# Designing a minibinder for an NmrA-like protein

The target is an NmrA-like family protein from Cnuella takakiae.

Target sequence: MIPVFAGNAAETGVIVFPAQEGKASWVLREELAEAAAQVLNTEGHQNKTYPLTNITSVSFSDIAKEMSAVLGKEVEYKSPSVTQFEDIMKEAGVPQVYIGMFTMWATAETQDALELEDETLSSFLGRKPTTVKQFIELIYR

Starting binder: SELREKYRKEVEELAEEYFKEKGIELSPEEREIFVDYITYVFVYLAKLGLKKRIERQKRRIVERLAPTALLLVKISPPPGLAPVVYLRLPN

This is the structural model for those sequences.
Amino acid sequence: MIPVFAGNAAETGVIVFPAQEGKASWVLREELAEAAAQVLNTEGHQNKTYPLTNITSVSFSDIAKEMSAVLGKEVEYKSPSVTQFEDIMKEAGVPQVYIGMFTMWATAETQDALELEDETLSSFLGRKPTTVKQFIELIYR
Amino acid sequence: SELREKYRKEVEELAEEYFKEKGIELSPEEREIFVDYITYVFVYLAKLGLKKRIERQKRRIVERLAPTALLLVKISPPPGLAPVVYLRLPN
Repeated sequence: MIPVFAGNAAETGVIVFPAQEGKASWVLREELAEAAAQVLNTEGHQNKTYPLTNITSVSFSDIAKEMSAVLGKEVEYKSPSVTQFEDIMKEAGVPQVYIGMFTMWATAETQDALELEDETLSSFLGRKPTTVKQFIELIYR
Repeated sequence: SELREKYRKEVEELAEEYFKEKGIELSPEEREIFVDYITYVFVYLAKLGLKKRIERQKRRIVERLAPTALLLVKISPPPGLAPVVYLRLPN
């Protein structure tokens, strides 16, 4: 399943999301869970806080480029204002709870609150985490 | 798989107890994020050979994982991916 905020970009050729050129460090949720299990299985982690990030960060511009390469067709990224995005989603019939979720995410991304690159996750996994490029290749091959 | 489905049911029950105990209200979609994350952790603990630890400590494990699971709920990431997440295991 392509990420919800990409919508039907594989069909439409466009990603519409109000994140501007903000970058985020994306991690498979399963890899977050694997790291947590490793931490629970070992000692020395009591009352410590760990950033679980990928070792790279990407923007939606980067995602569109990778999708274009994998799909063999042009995928563009367009970043409307938050208000324009909300209107688009509302007209498309998206429930308000999801609209609120997407706009909070986009705002965080534009503020670089989601851009952190660290090797802690990699060390807990004992390998490099799956990259967004690899994830896109798995979904679209 | 059967193991993931078994743990999912157990985590759903434990999560509901946790939500009632802490006075937390989540939508069905938010509960799914919470439960899904912790279920994956149970699956990975089992893969590490820790099934008996899960049986003994499942309530405590849910309580220790809940802060991170709630962070994931607050972020409301798309299925399959999450942005920066901070793991903290309280005592």

All structures and outcomes here come from computation, not from measurements of binding.

## Candidate 1

Problem: The binder's edits are proline 77 to glutamine and alanine 82 to arginine. Pro77 grazes the target's Arg29 and Trp105, and Ala82 shares a backbone hydrogen bond with its Val27. What happens?

Solution: Computed binding goes down, so the starting binder remains the working design. Gln77 meets the target's Tyr98 and Met101. Arg82 keeps the backbone bond but lies against Arg29, where like charges may repel.

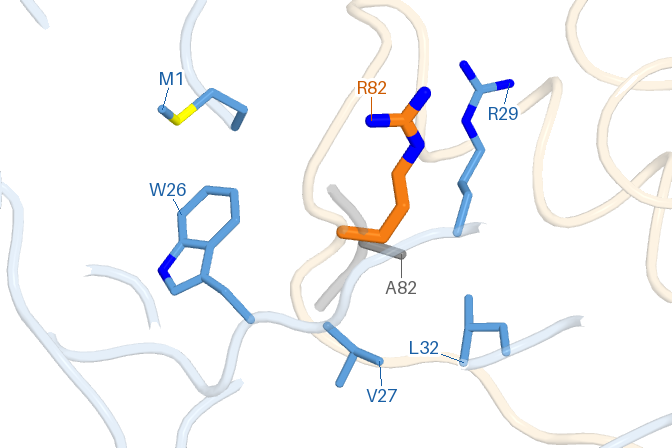
Alanine 82 to arginine near the target's Val27 and Arg29, with the old side chain gray, the new one orange and target residues blue. Throughout, dashed lines are the polar contacts of just the one model drawn; the text counts only contacts that most of the models share.

## Candidate 2

Problem: Valine 41 to isoleucine and leucine 65 to isoleucine alter helical contacts with the target's Ala33, Ala37 and Leu40. Leucine 87 to glutamine replaces a strand residue touching its Ala36, Val39, Tyr50 and Leu52. How does the candidate fare?

Solution: Predicted affinity falls sharply, and the edits are dropped. No reliable pose emerges. Polar Gln87 probably suits its nonpolar surroundings poorly, though either isoleucine could contribute.

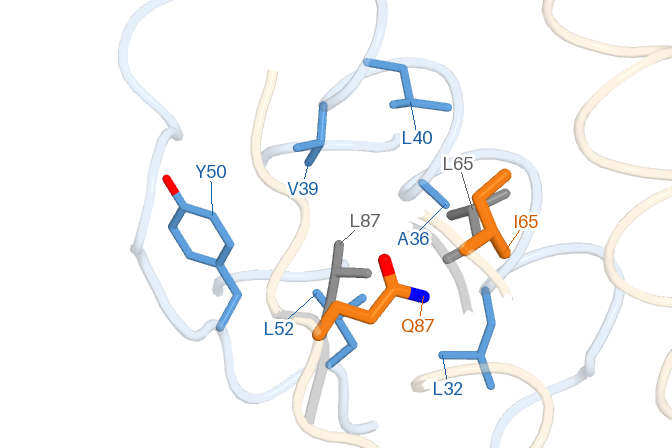
Leucine 87 to glutamine and leucine 65 to isoleucine near the target's Val39, Leu40 and Leu52.

## Candidate 3

Problem: Valine 84 to alanine shortens a side chain touching the target's Thr53, Leu114 and Leu116. Leucine 89 to valine shortens one touching its Val39 and Leu40. What is the effect?

Solution: The predicted effect is negative, and neither edit stays. Ala84 loses both target leucines, while Val89 trades Leu40 for His45 and Tyr50. Reduced nonpolar packing is a plausible cause.

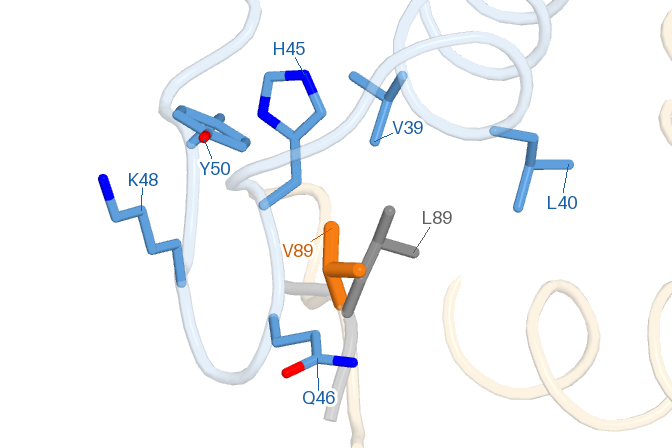
Leucine 89 to valine near the target's Val39, Leu40 and Tyr50.

## Candidate 4

Problem: Tyrosine 44 to arginine changes a contact with the target's Glu34. Leucine 81 to phenylalanine changes one with its Trp26, Leu28 and Phe135. Which way does the prediction move?

Solution: The candidate comes out behind and is set aside. Its placement is uncertain. Arginine could in principle pair with Glu34, but Phe81 may be too bulky for its niche.

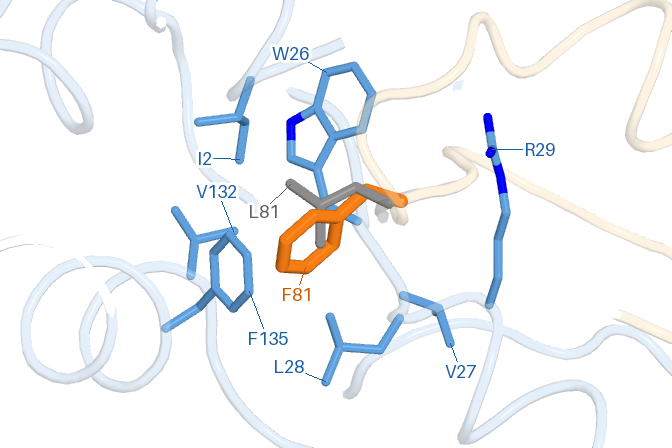
Leucine 81 to phenylalanine near the target's Trp26, Leu28 and Phe135.

## Candidate 5

Problem: The edits are leucine 50 to glutamate, leucine 65 to arginine and leucine 89 to methionine. These leucines touch the target's Asn41, Leu40, and Val39 plus Leu40, respectively. What follows?

Solution: Computed binding goes down steeply, leaving the working design unchanged. The model finds no dependable pose. Charged Arg65 beside the target's nonpolar Leu40 is one suspect.

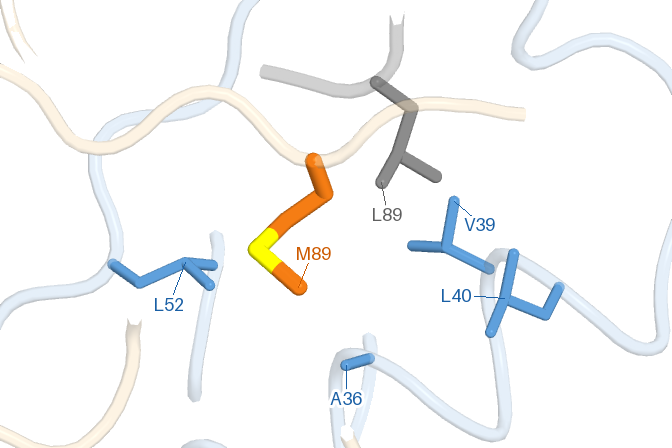
Leucine 89 to methionine near the target's Val39 and Leu40.

## Candidate 6

Problem: Leucine 50 to glutamate, at the contact with the target's Asn41, now accompanies proline 79 to asparagine. Pro79 only brushes the target's Arg29. How does this pair do?

Solution: Predicted affinity rises, making this the working design. Glu50 still touches Asn41, Asn79 reaches the target's Phe5, and the binder's Arg88 gains a hydrogen bond to the target's Asn47. A more flexible loop or a polar partner for Asn41 may help. Candidate 5's setback therefore probably involves position 65 or 89.

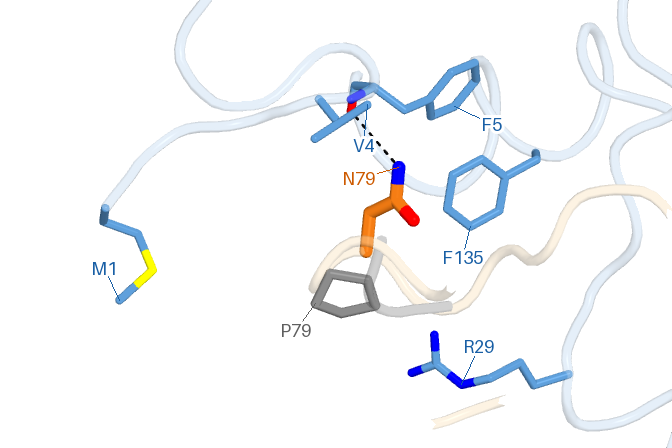
Proline 79 to asparagine near the target's Phe5 and Arg29.

## Candidate 7

Problem: Leucine 87 to aspartate and leucine 89 to glutamine replace side chains that together cover the target's Ala36, Val39, Leu40 and Leu52. What is predicted?

Solution: The predicted effect is strongly negative, so both leucines stay. No convincing pose forms. Burying polar groups against this greasy patch probably costs hydration with little in return.

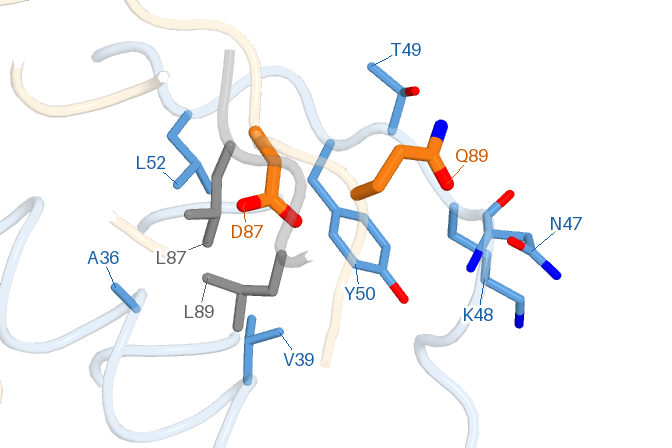
Leucine 87 to aspartate and leucine 89 to glutamine near the target's Ala36, Val39 and Leu52.

## Candidate 8

Problem: Leucine 81 to histidine alters contacts with the target's Phe5, Trp26, Leu28 and Phe135. Leucine 87 to arginine alters those with its Ala36, Val39 and Leu52. Where does this candidate land?

Solution: It comes out far behind in the prediction and is discarded. The binder shifts, His81 touches the target's Met1 instead, and Arg87 has no lasting contact. The binder's loop also loses its backbone bonds to the target's Arg29. The leucines likely serve as nonpolar anchors.

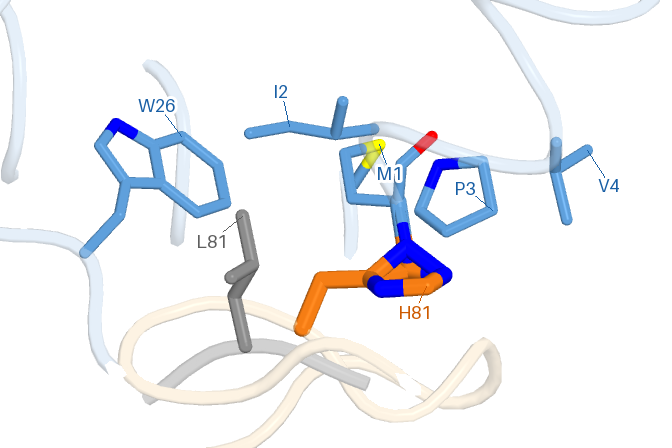
Leucine 81 to histidine near the target's Met1 and Trp26, with the old binder laid onto the new pose.

## Candidate 9

Problem: Tyrosine 40 to phenylalanine edits a hydrogen-bond partner of the target's Glu30. Leucine 65 to phenylalanine edits a neighbor of its Leu40. What results?

Solution: Predicted affinity falls a long way, and neither edit is kept. Phe40 touches Glu30 without the bond. Phe65 adds the target's Ala36, while the binder's Val41 loses Ala37. The larger ring at 65 may disturb helix packing, but the edits are not separated.

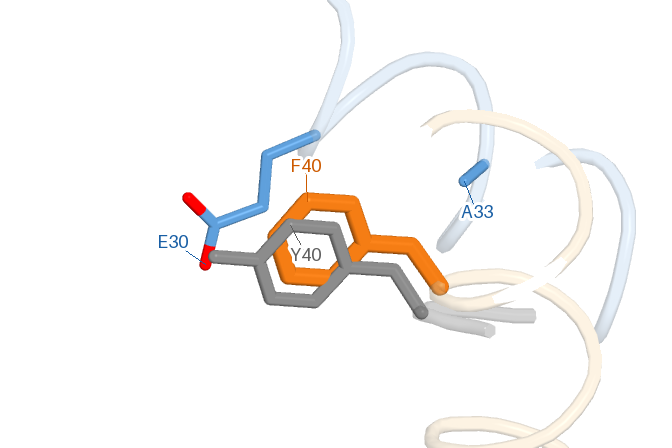
Tyrosine 40 to phenylalanine near the target's Glu30 and Ala33.

## Candidate 10

Problem: Tyrosine 40 to aspartate revisits the residue bonded to the target's Glu30. Valine 85 to leucine enlarges one that touches its Leu32 and pairs backbones with Leu52. What happens?

Solution: Computed binding goes up, and both edits enter the working design. Asp40 scarcely reaches Glu30 or Ala33, so the tyrosine's bond appears dispensable. Leu85 keeps the same partners and may fit more snugly. The binder's Ile33 and Leu72 also gain contact with the target's Arg29.

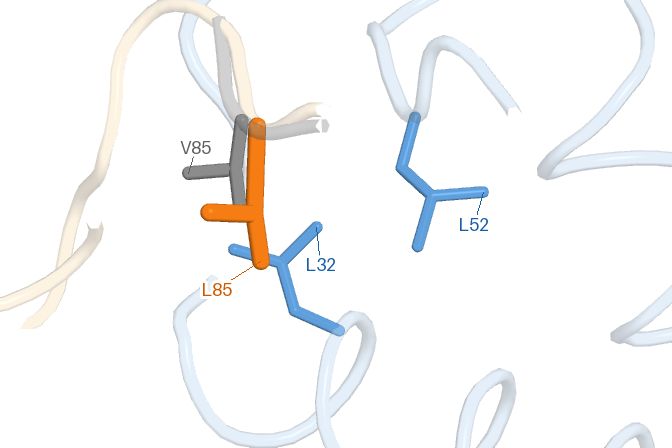
Valine 85 to leucine near the target's Leu32 and Leu52.

## Candidate 11

Problem: The edits are tyrosine 37 to phenylalanine, valine 84 to proline and leucine 85 to isoleucine. Tyr37 touches the target's Leu32 and Ala33, Val84 its Thr53, and Leu85 its Leu32 and Leu52. How do they fare?

Solution: The predicted effect is positive, and all three carry forward. Phe37 and Ile85 retain their partners, while Pro84 adds the target's Leu114. Proline may stiffen the strand's start, and isoleucine favors strands, but no single edit can be credited.

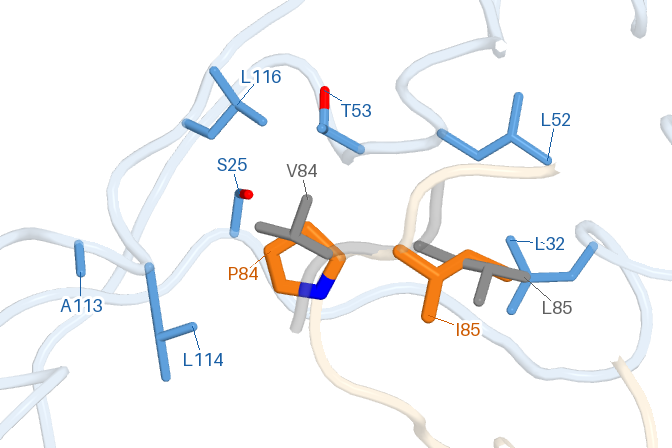
Valine 84 to proline and leucine 85 to isoleucine near the target's Leu32, Thr53 and Leu114.

## Candidate 12

Problem: Tyrosine 44 to valine changes a contact with the target's Glu34. Alanine 46 to tyrosine changes a residue with no consistent target contact. What is the effect?

Solution: Predicted affinity holds about level, and the working design stands. Val44 keeps Glu34 and gains the target's Ala37, which the binder's Leu48 loses, perhaps an even trade. Tyr46 finds no stable partner.

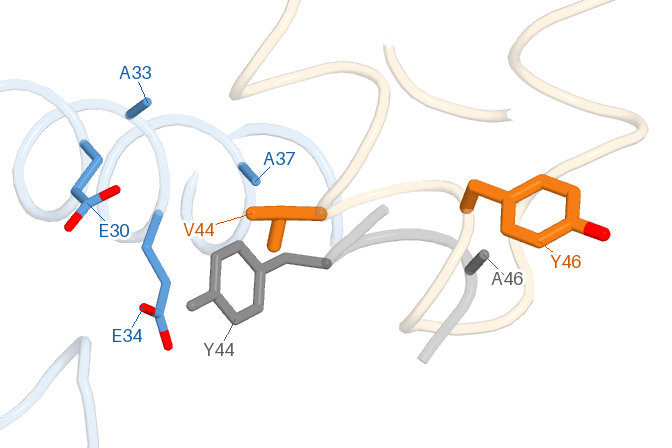
Tyrosine 44 to valine and alanine 46 to tyrosine, shown with the target's Glu34 and Ala37.

## Candidate 13

Problem: Isoleucine 33 to valine trims a neighbor of the target's Arg29. Valine 62 to phenylalanine enlarges a residue without regular target contact. What follows?

Solution: Computed binding is essentially unchanged, so neither edit is adopted. Val33 still reaches Arg29, and Phe62 stays off the interface. The binder's Leu72 and Ser76 gain contacts with Arg29, to no evident benefit.

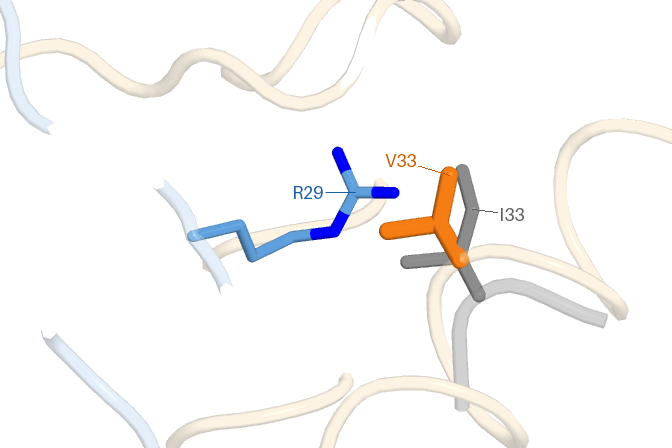
Isoleucine 33 to valine beside the target's Arg29.

## Candidate 14

Problem: Isoleucine 33 to valine and tyrosine 44 to valine are now combined, at the contacts with the target's Arg29 and Glu34. How does the combination do?

Solution: It comes out about even in the prediction and is not retained. Both contacts persist, and Val44 again takes over the target's Ala37 from the binder's Leu48. Valine seems sufficient at both positions.

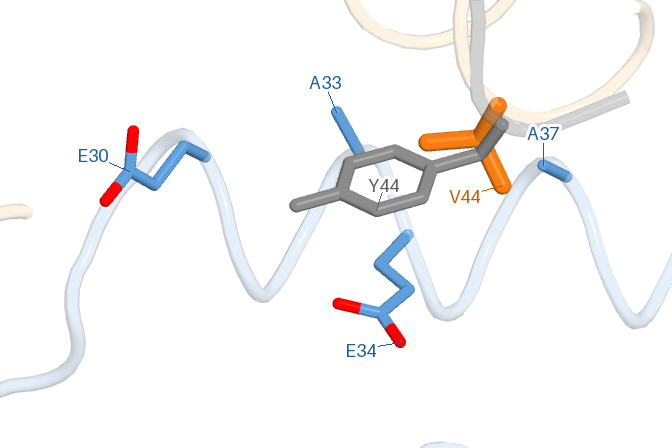
Tyrosine 44 to valine near the target's Glu34 and Ala37.

## Candidate 15

Problem: Aspartate 40 to leucine and asparagine 79 to glycine replace residues that skim the target, the first at Glu30 and Ala33, the second at Phe135 and Ile139. What is predicted?

Solution: The predicted effect is neutral, and the working design stays. Leu40 rests against Glu30 and Ala33, while Gly79 just brushes Phe135. Neither position appears to need a specific side-chain interaction.

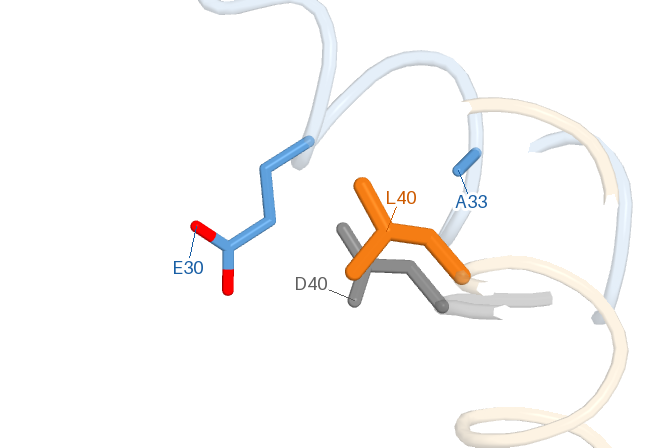
Aspartate 40 to leucine near the target's Glu30 and Ala33.

## Candidate 16

Problem: Alanine 82 to phenylalanine edits the backbone partner of the target's Val27. Asparagine 91 to threonine edits a contact with its Gln46. What results?

Solution: Predicted affinity falls, and both edits are dropped. Phe82 keeps the backbone bond and meets the target's Arg29 and Leu32, but the binder's Ile33 loses Arg29 and Thr91 lets go of Gln46. Together with candidate 1, this suggests crowding at position 82.

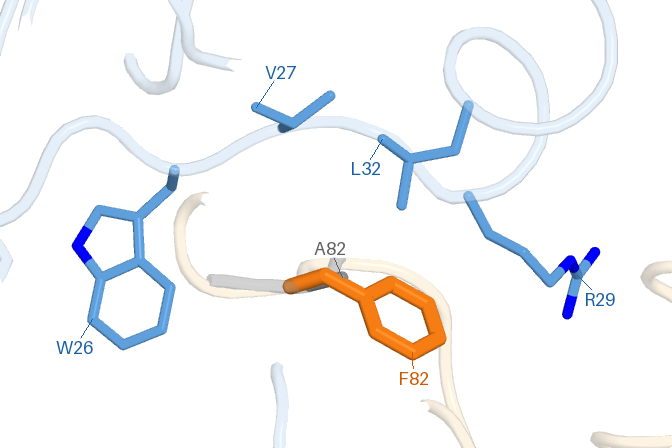
Alanine 82 to phenylalanine near the target's Val27, Arg29 and Leu32.

## What this target wants

Candidate 11 is the best design, with a confidently modelled interface and far higher predicted affinity than the start.

Final binder: SELREKYRKEVEELAEEYFKEKGIELSPEEREIFVDFITDVFVYLAKLGEKKRIERQKRRIVERLAPTALLLVKISPPNGLAPPIYLRLPN

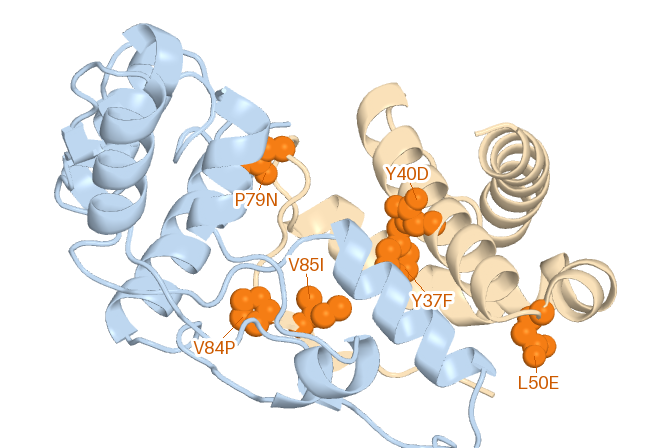
The final complex, with the target pale blue, the binder pale orange and side chains that differ from the start as orange spheres.

The predictions favor a binder loop and strand that form backbone hydrogen bonds with the target's Val27, Arg29, Tyr50 and Leu52, anchored by nonpolar side chains. The binder's Leu81 meets the target's Leu28 and Phe135, Pro84 meets Thr53 and Leu114, Ile85 meets Leu32, Leu87 meets Ala36 and Leu52, and Leu89 meets Val39 and Leu40. From the binder's helices, Phe37, Val41, Leu45 and Leu65 cover the target's Leu32, Ala33, Ala37 and Leu40.

Binder positions 33, 40, 44 and 79 accept some variety, and position 50 accepts glutamate. The predictions argue against polar or charged residues at 87, large ones at 82, and replacing the leucines at 65, 81 and 89. Because every candidate combines edits, these single-position preferences remain inferences.